Editing a nanobody against a Sinorhizobium transferrin-binding protein-like solute binding protein

The target, possibly a single domain of the protein: MYVDTVGYDVMSADAALDVDFGDNTARFRTNNTRLEAGGTAANLDMSGKLDIAAGGLSGNIATADQSMSGTVDGRFYGSGAQEVGGTFDLKGNSATMVGGYGTVKQP

The starting nanobody: QVQLVESGGGLVQAGGSLRLSCAASGSINTIAYSGWYRQAPGKQRELVAAIRINGKTYYADSVKGRFTLSRDNAKNTVYLQMNSLKPEDTAVYYCNVLQRRFYWGQGTQVTVSS

Here is the predicted structure of the unmutated complex.
Amino acid sequence: MYVDTVGYDVMSADAALDVDFGDNTARFRTNNTRLEAGGTAANLDMSGKLDIAAGGLSGNIATADQSMSGTVDGRFYGSGAQEVGGTFDLKGNSATMVGGYGTVKQP
Amino acid sequence: QVQLVESGGGLVQAGGSLRLSCAASGSINTIAYSGWYRQAPGKQRELVAAIRINGKTYYADSVKGRFTLSRDNAKNTVYLQMNSLKPEDTAVYYCNVLQRRFYWGQGTQVTVSS
Repeated sequence: MYVDTVGYDVMSADAALDVDFGDNTARFRTNNTRLEAGGTAANLDMSGKLDIAAGGLSGNIATADQSMSGTVDGRFYGSGAQEVGGTFDLKGNSATMVGGYGTVKQP
Repeated sequence: QVQLVESGGGLVQAGGSLRLSCAASGSINTIAYSGWYRQAPGKQRELVAAIRINGKTYYADSVKGRFTLSRDNAKNTVYLQMNSLKPEDTAVYYCNVLQRRFYWGQGTQVTVSS
């Protein structure tokens, strides 16, 4: 799984999306958030809940330390909708984080 | 598979303008995210501008008011219009796009002389 999260500093993280077919919801999370310059930032790991509707996924998202919050979206890809790609932005006090993610559905 | 072609870089005098292009080709459905990044020699790569699926844009504080990101979905191309260029904007500029996975361009040099 792959996340390319960005603000002033370039960051990456491992992304997961857990889809609930019964409820038409999904849970987005990241872990192992790290700076390209070096070091980790687990406090900026994200989590959120998305609703699945015609045309894609959308929901709210926040960092683990609650310092930033915002929105996340997604679209299904592949002939069997086995991939999801999406974008997010989050704002906090004088800070903004924006980026994208890609995941592959597990059987 | 997606291939990215970056263009529009070069040498320009301070105060001048350039327009960078990032054209995506190959098996393209929809570009969900695109970002422009830059890296000056000896410095860390930084985000310059980004656009989300819904068209919302983001700009780094150092370029707000001077740079404009736009997208032409018919051409699968993302543009970065750079105005009022400063020597501090000298860097290699990279685009990326998300369709189903991230694809990166090879980079285009922008050099701003005083």

The site lay mostly on the target's strands, where glycines G85, G86, G99 and G100 sat among Y77, T87, V98 and Y101, with charged D73, R75, E83 and D89 nearby. Both chains are numbered sequentially, without an antibody numbering scheme. Every structure and outcome here was computed, and none was measured. Each step edited the binder and was compared with the baseline, the best design up to then.

The first step, N54H in CDR2, ranked worse. N54 had only grazed the target's D73, and histidine did little more, brushing D73 and R75. The binder's R52 lost its hydrogen bond to T71, and both R52 and K56 stopped packing against D89, so the ring may have unsettled its neighbors.

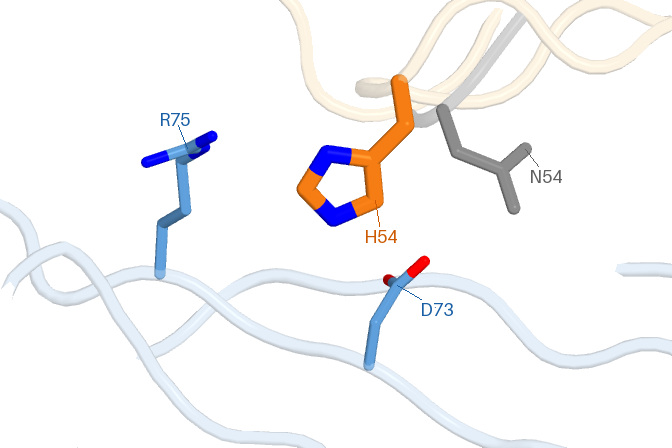
N54H near the target's D73 and R75, with the old side chain in gray, the new one in orange and target residues in blue. Throughout, dashed lines are the polar contacts of just the one model drawn; the text counts only contacts that most of the models share.

With A32L+Y33F in CDR1, predicted affinity rose. Alanine had hardly reached the target's Y77 and T87, whereas leucine lay against R75, Y77, G85 and G86. F33 kept the tyrosine's contacts with T87 and G99 and added V98. Glycines leave room for a partner's nonpolar side chains, which could explain the gain, though neither edit could be credited alone. The pair entered the baseline.

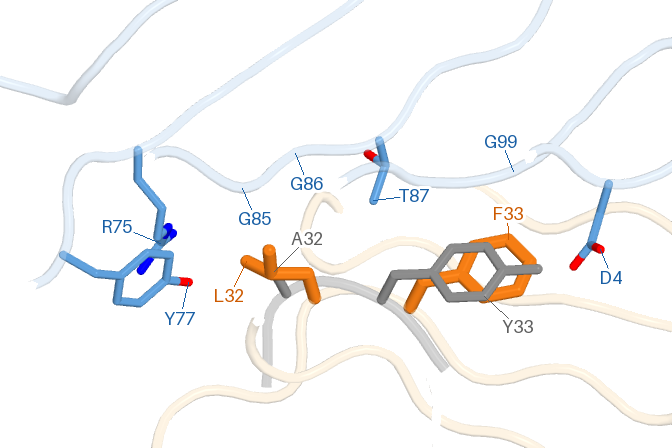
A32L+Y33F with the target's R75, Y77, G85, G86, T87 and G99.

R101G in CDR3 was computed to be unfavorable. The arginine had no lasting target contact, and glycine gained a backbone hydrogen bond to the target's Y2. However, the binder's Y37, E46 and R52 lost packing against V10, Y8 and V98, respectively. A more flexible loop may have shifted the fit.

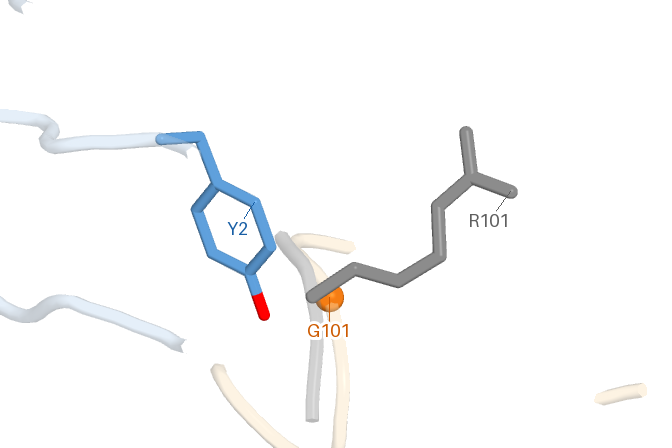
R101G beside the target's Y2.

K56P in CDR2 left the ranking about the same, and lysine stayed. Its salt bridge to the target's D89 gave way to a faint proline contact, suggesting that this charge pair contributed little.

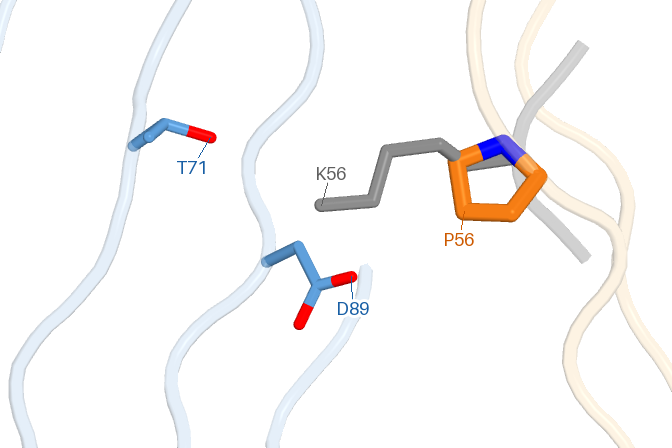
K56P with the target's T71 and D89.

Predicted affinity fell with R52S, also in CDR2. Arginine had formed salt bridges with the target's D73 and D89, hydrogen bonded to T87, and packed against T87, F88 and V98. Serine retained only the packing on T87, and was probably too small to cover this patch.

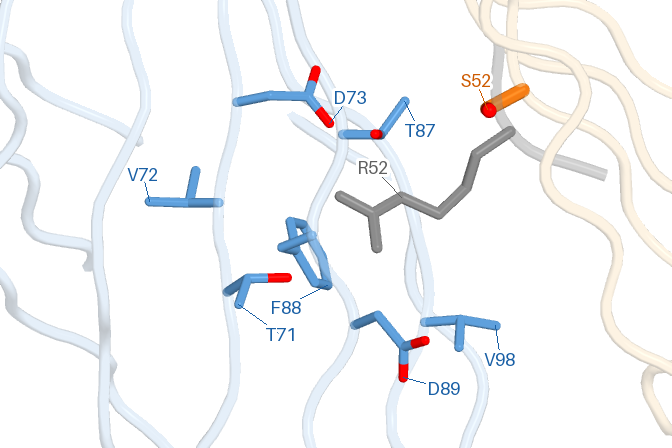
R52S with the target's D73, T87, F88, D89 and V98.

T30I in CDR1 made no clear difference and was set aside. Threonine and isoleucine both rested against the target's R75, so the greasier side chain found no new partner.

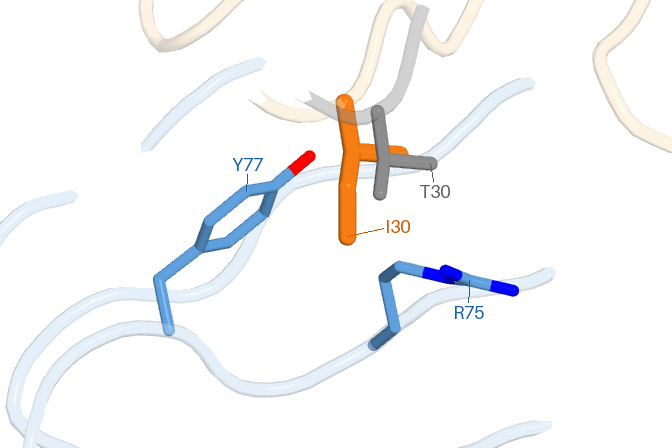
T30I near the target's R75 and Y77.

L32E+L98Y ranked far worse, and the complex could no longer be placed with confidence. L32 had covered the target's R75, Y77, G85 and G86, while L98 in CDR3 had lain against G100 and Y101. Burying a charge at the former or crowding a ring into the latter could be costly, but the two effects were not separated.

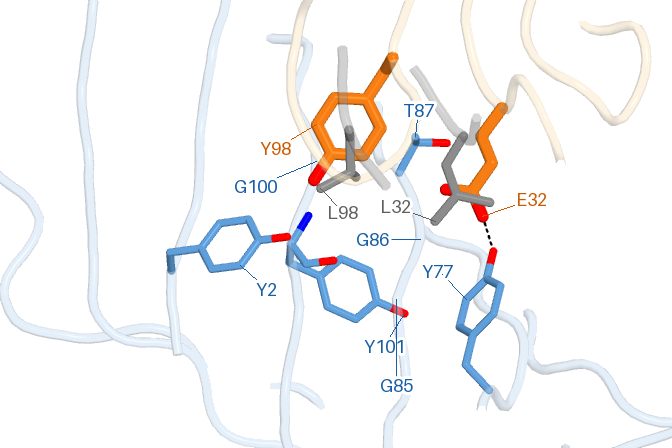
L32E+L98Y with the target's Y77, G85, G86, G100 and Y101.

R52Y was computed to be strongly unfavorable and gave no reliable binding pose. There were thus no new contacts to read, but a broad, rigid ring may not fit where the flexible arginine had lain across the target's T87, F88 and V98.

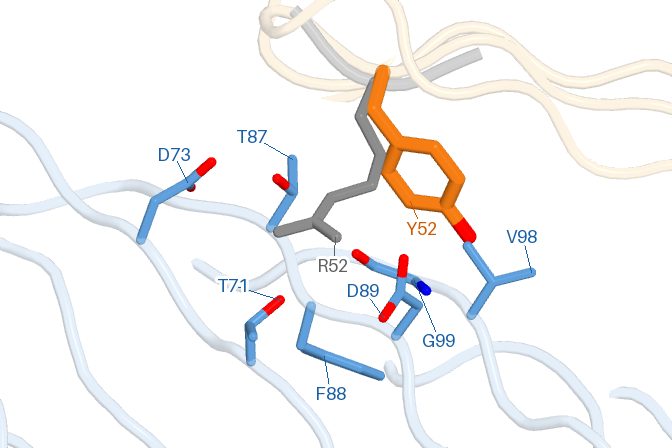
R52Y laid onto the earlier design's pose, with the target's D73, T87, F88, D89 and V98.

With R52L, predicted affinity increased. Leucine gave up the arginine's salt bridges and hydrogen bonds but still packed against the target's T87 and V98. Next door, the binder's I53 gained D73 and G74, and T30 gained Y77, although L32 lost R75 and F33 lost V98. Taken with serine and tyrosine, this suggested that position 52 wanted moderate aliphatic bulk more than charge. R52L joined A32L+Y33F in the baseline.

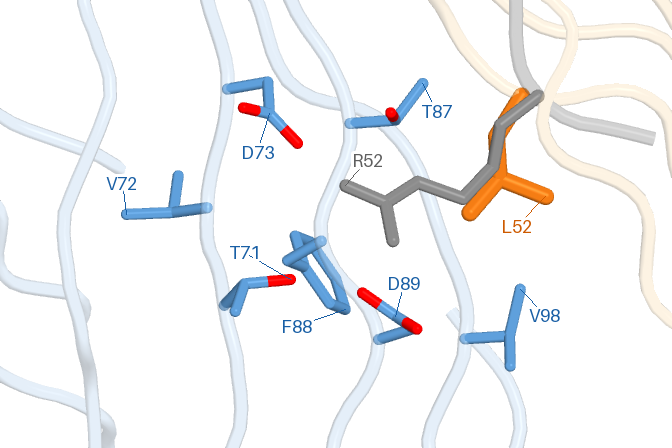
R52L with the target's D73, T87, F88, D89 and V98.

Q99G+R101G in CDR3 ranked worse. Neither original side chain had held a steady target contact, and of the glycines only G99 even skimmed the target's Y77. The binder's T30 lost Y77 and N54 lost a hydrogen bond to R75. Loosening of the loop was a plausible cause.

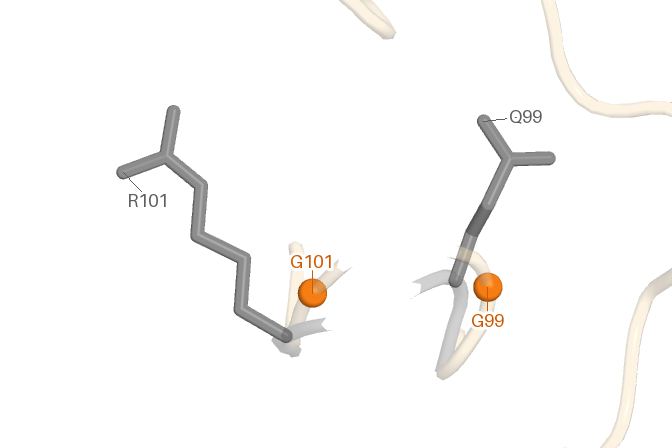
Q99G+R101G, with no target residue close enough to be drawn.

Q99G alone also decreased predicted affinity. Glycine made a backbone hydrogen bond to the target's Y77 that glutamine had lacked, and the binder's N54 switched its hydrogen bond from R75 to D73. These contacts did not explain the decline, which may have reflected glycine's greater backbone freedom.

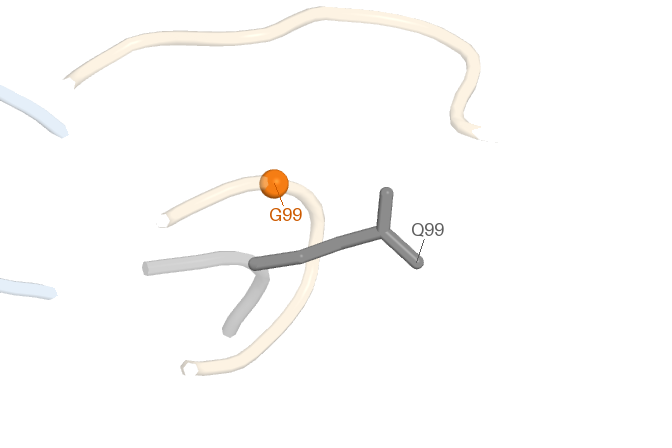
Q99G, with no target residue close enough to be drawn.

Y58G in CDR2 brought a steep fall in predicted affinity. The tyrosine ring had lain against the target's T96 and V98, and glycine kept no lasting contact. Leaving those methyl-bearing side chains uncovered probably removed an important part of the interface.

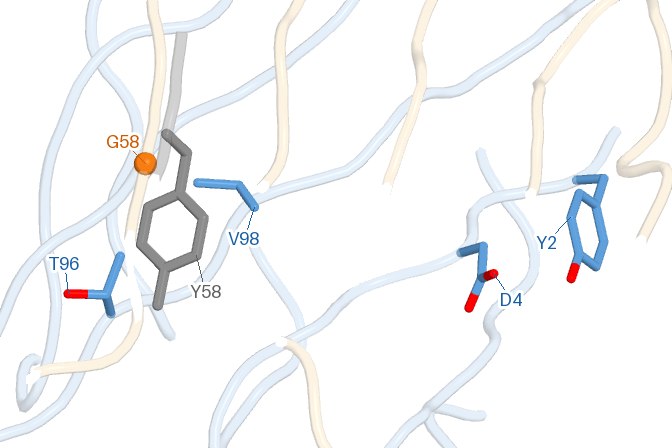
Y58G with the target's Y2, D4, T96 and V98.

Q99G+F102A in CDR3 ranked far worse. The binder's G99 made a backbone hydrogen bond to the target's Y2, but alanine lost the phenylalanine's packing on G100, and the binder's L98 came away from Y101. The drop was larger than with Q99G alone, which pointed toward the missing ring.

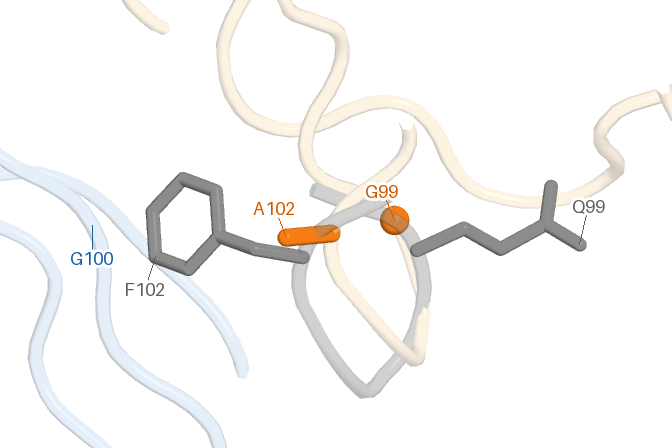
Q99G+F102A near the target's G100.

F102A by itself was computed to be strongly unfavorable, so this edit was sufficient for a large loss. Alanine touched the target's Y2 instead of G100. A flat aromatic ring can lie close against the exposed backbone of a glycine, and a methyl group apparently could not substitute.

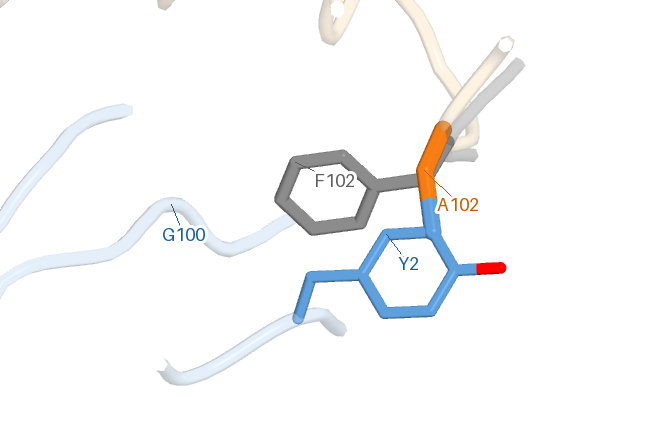
F102A with the target's Y2 and G100.

Predicted affinity decreased with I31G in CDR1. Isoleucine had no persistent target contact, and glycine only brushed the target's R75. The neighboring T30 lost its packing on Y77, and N54 its hydrogen bond to R75, so I31 may have helped hold the loop in shape.

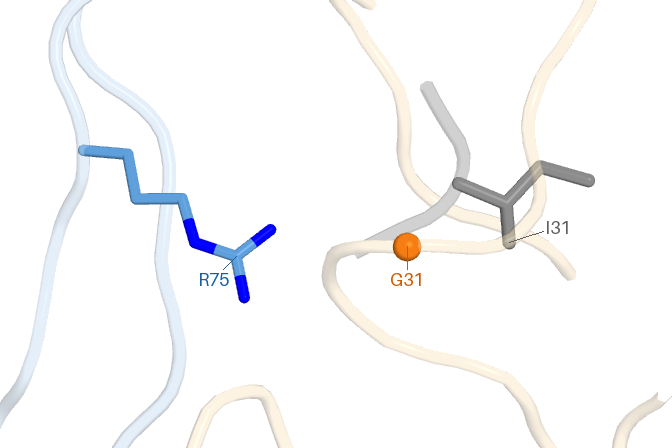
I31G near the target's R75.

T30I, tried now with L52 present, again ranked about the same and was not kept. Threonine had packed against the target's Y77, which isoleucine only grazed. The binder's N54 lost its hydrogen bond to R75 here too, suggesting that this loss alone did not account for the earlier declines.

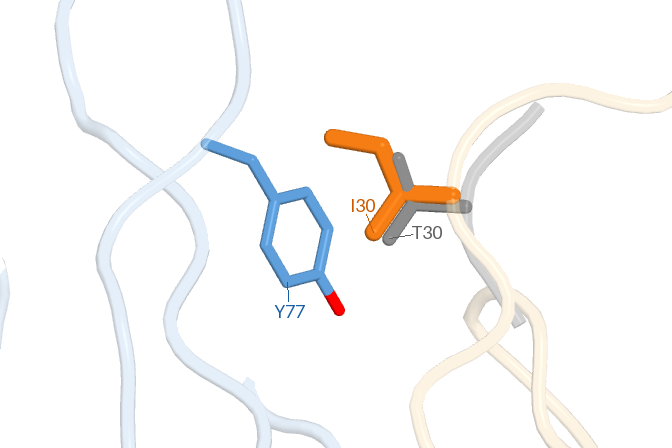
T30I beside the target's Y77.

For T30I+Q99G, predicted affinity fell. I30 packed against the target's Y77 as threonine had, position 99 still lacked a steady contact, and N54 traded R75 for D73. Since T30I alone had been neutral and Q99G alone had ranked worse, the glycine was the likelier cause.

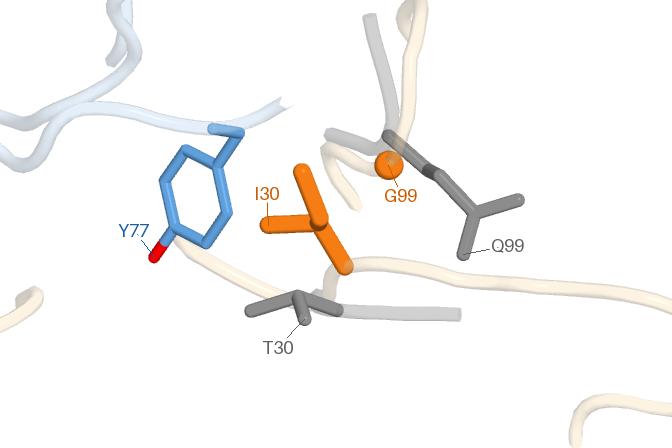
T30I+Q99G with the target's Y77.

R100S in CDR3 left predicted affinity essentially unchanged, and arginine stayed. Its packing and salt bridge with the target's E83 were replaced by a serine hydrogen bond to the same residue. A small polar partner seemed to serve about as well as a charged one.

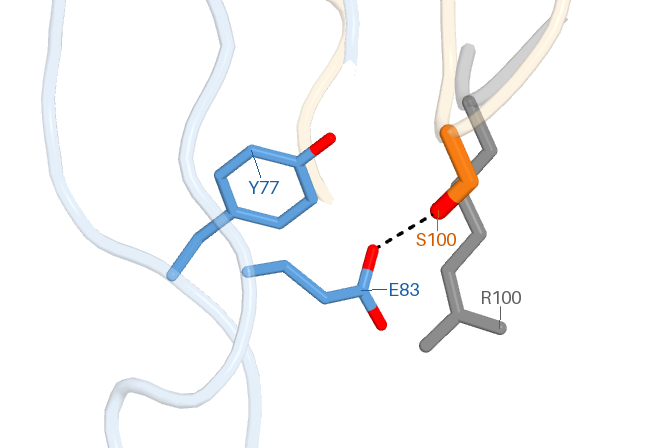
R100S with the target's Y77 and E83.

The best design overall carried A32L+Y33F+R52L. It ranked far better than the start, with moderate confidence in its predicted interface.

Its sequence: QVQLVESGGGLVQAGGSLRLSCAASGSINTILFSGWYRQAPGKQRELVAAILINGKTYYADSVKGRFTLSRDNAKNTVYLQMNSLKPEDTAVYYCNVLQRRFYWGQGTQVTVSS

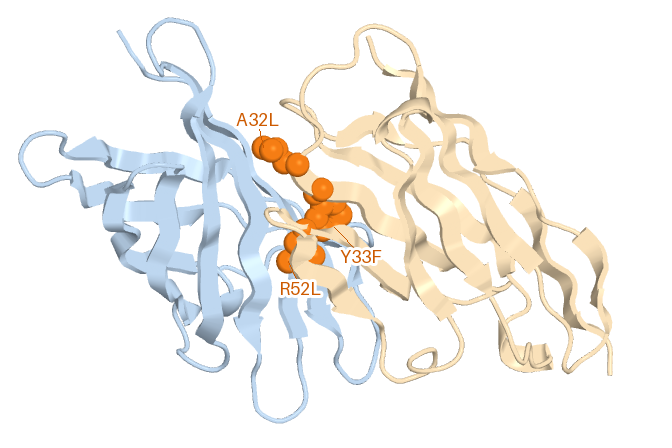
The whole final complex, with the target in pale blue, the binder in pale orange and the side chains that differ from the start as orange spheres.

For this target, the predictions favored nonpolar and aromatic side chains laid across the glycine-rich strands. The clearest supports were the binder's Y58 over the target's T96 and V98, and F102 over G100. Position 52 favored leucine against T87 and V98, ahead of arginine, with serine apparently too small and tyrosine too bulky. L32 against Y77 and G85 and F33 against T87 and G99 were favored as a pair, while L98 covered G100 and Y101. The salt bridges from K56 and R100 appeared dispensable, and position 30 accepted threonine or isoleucine.

The predictions argued against stripping the rings from positions 58 and 102, against histidine at 54, and against combining a glutamate at 32 with a tyrosine at 98. They also disfavored glycine at the binder's positions 31, 99 and 101, even though the original side chains there had no steady hold on the target.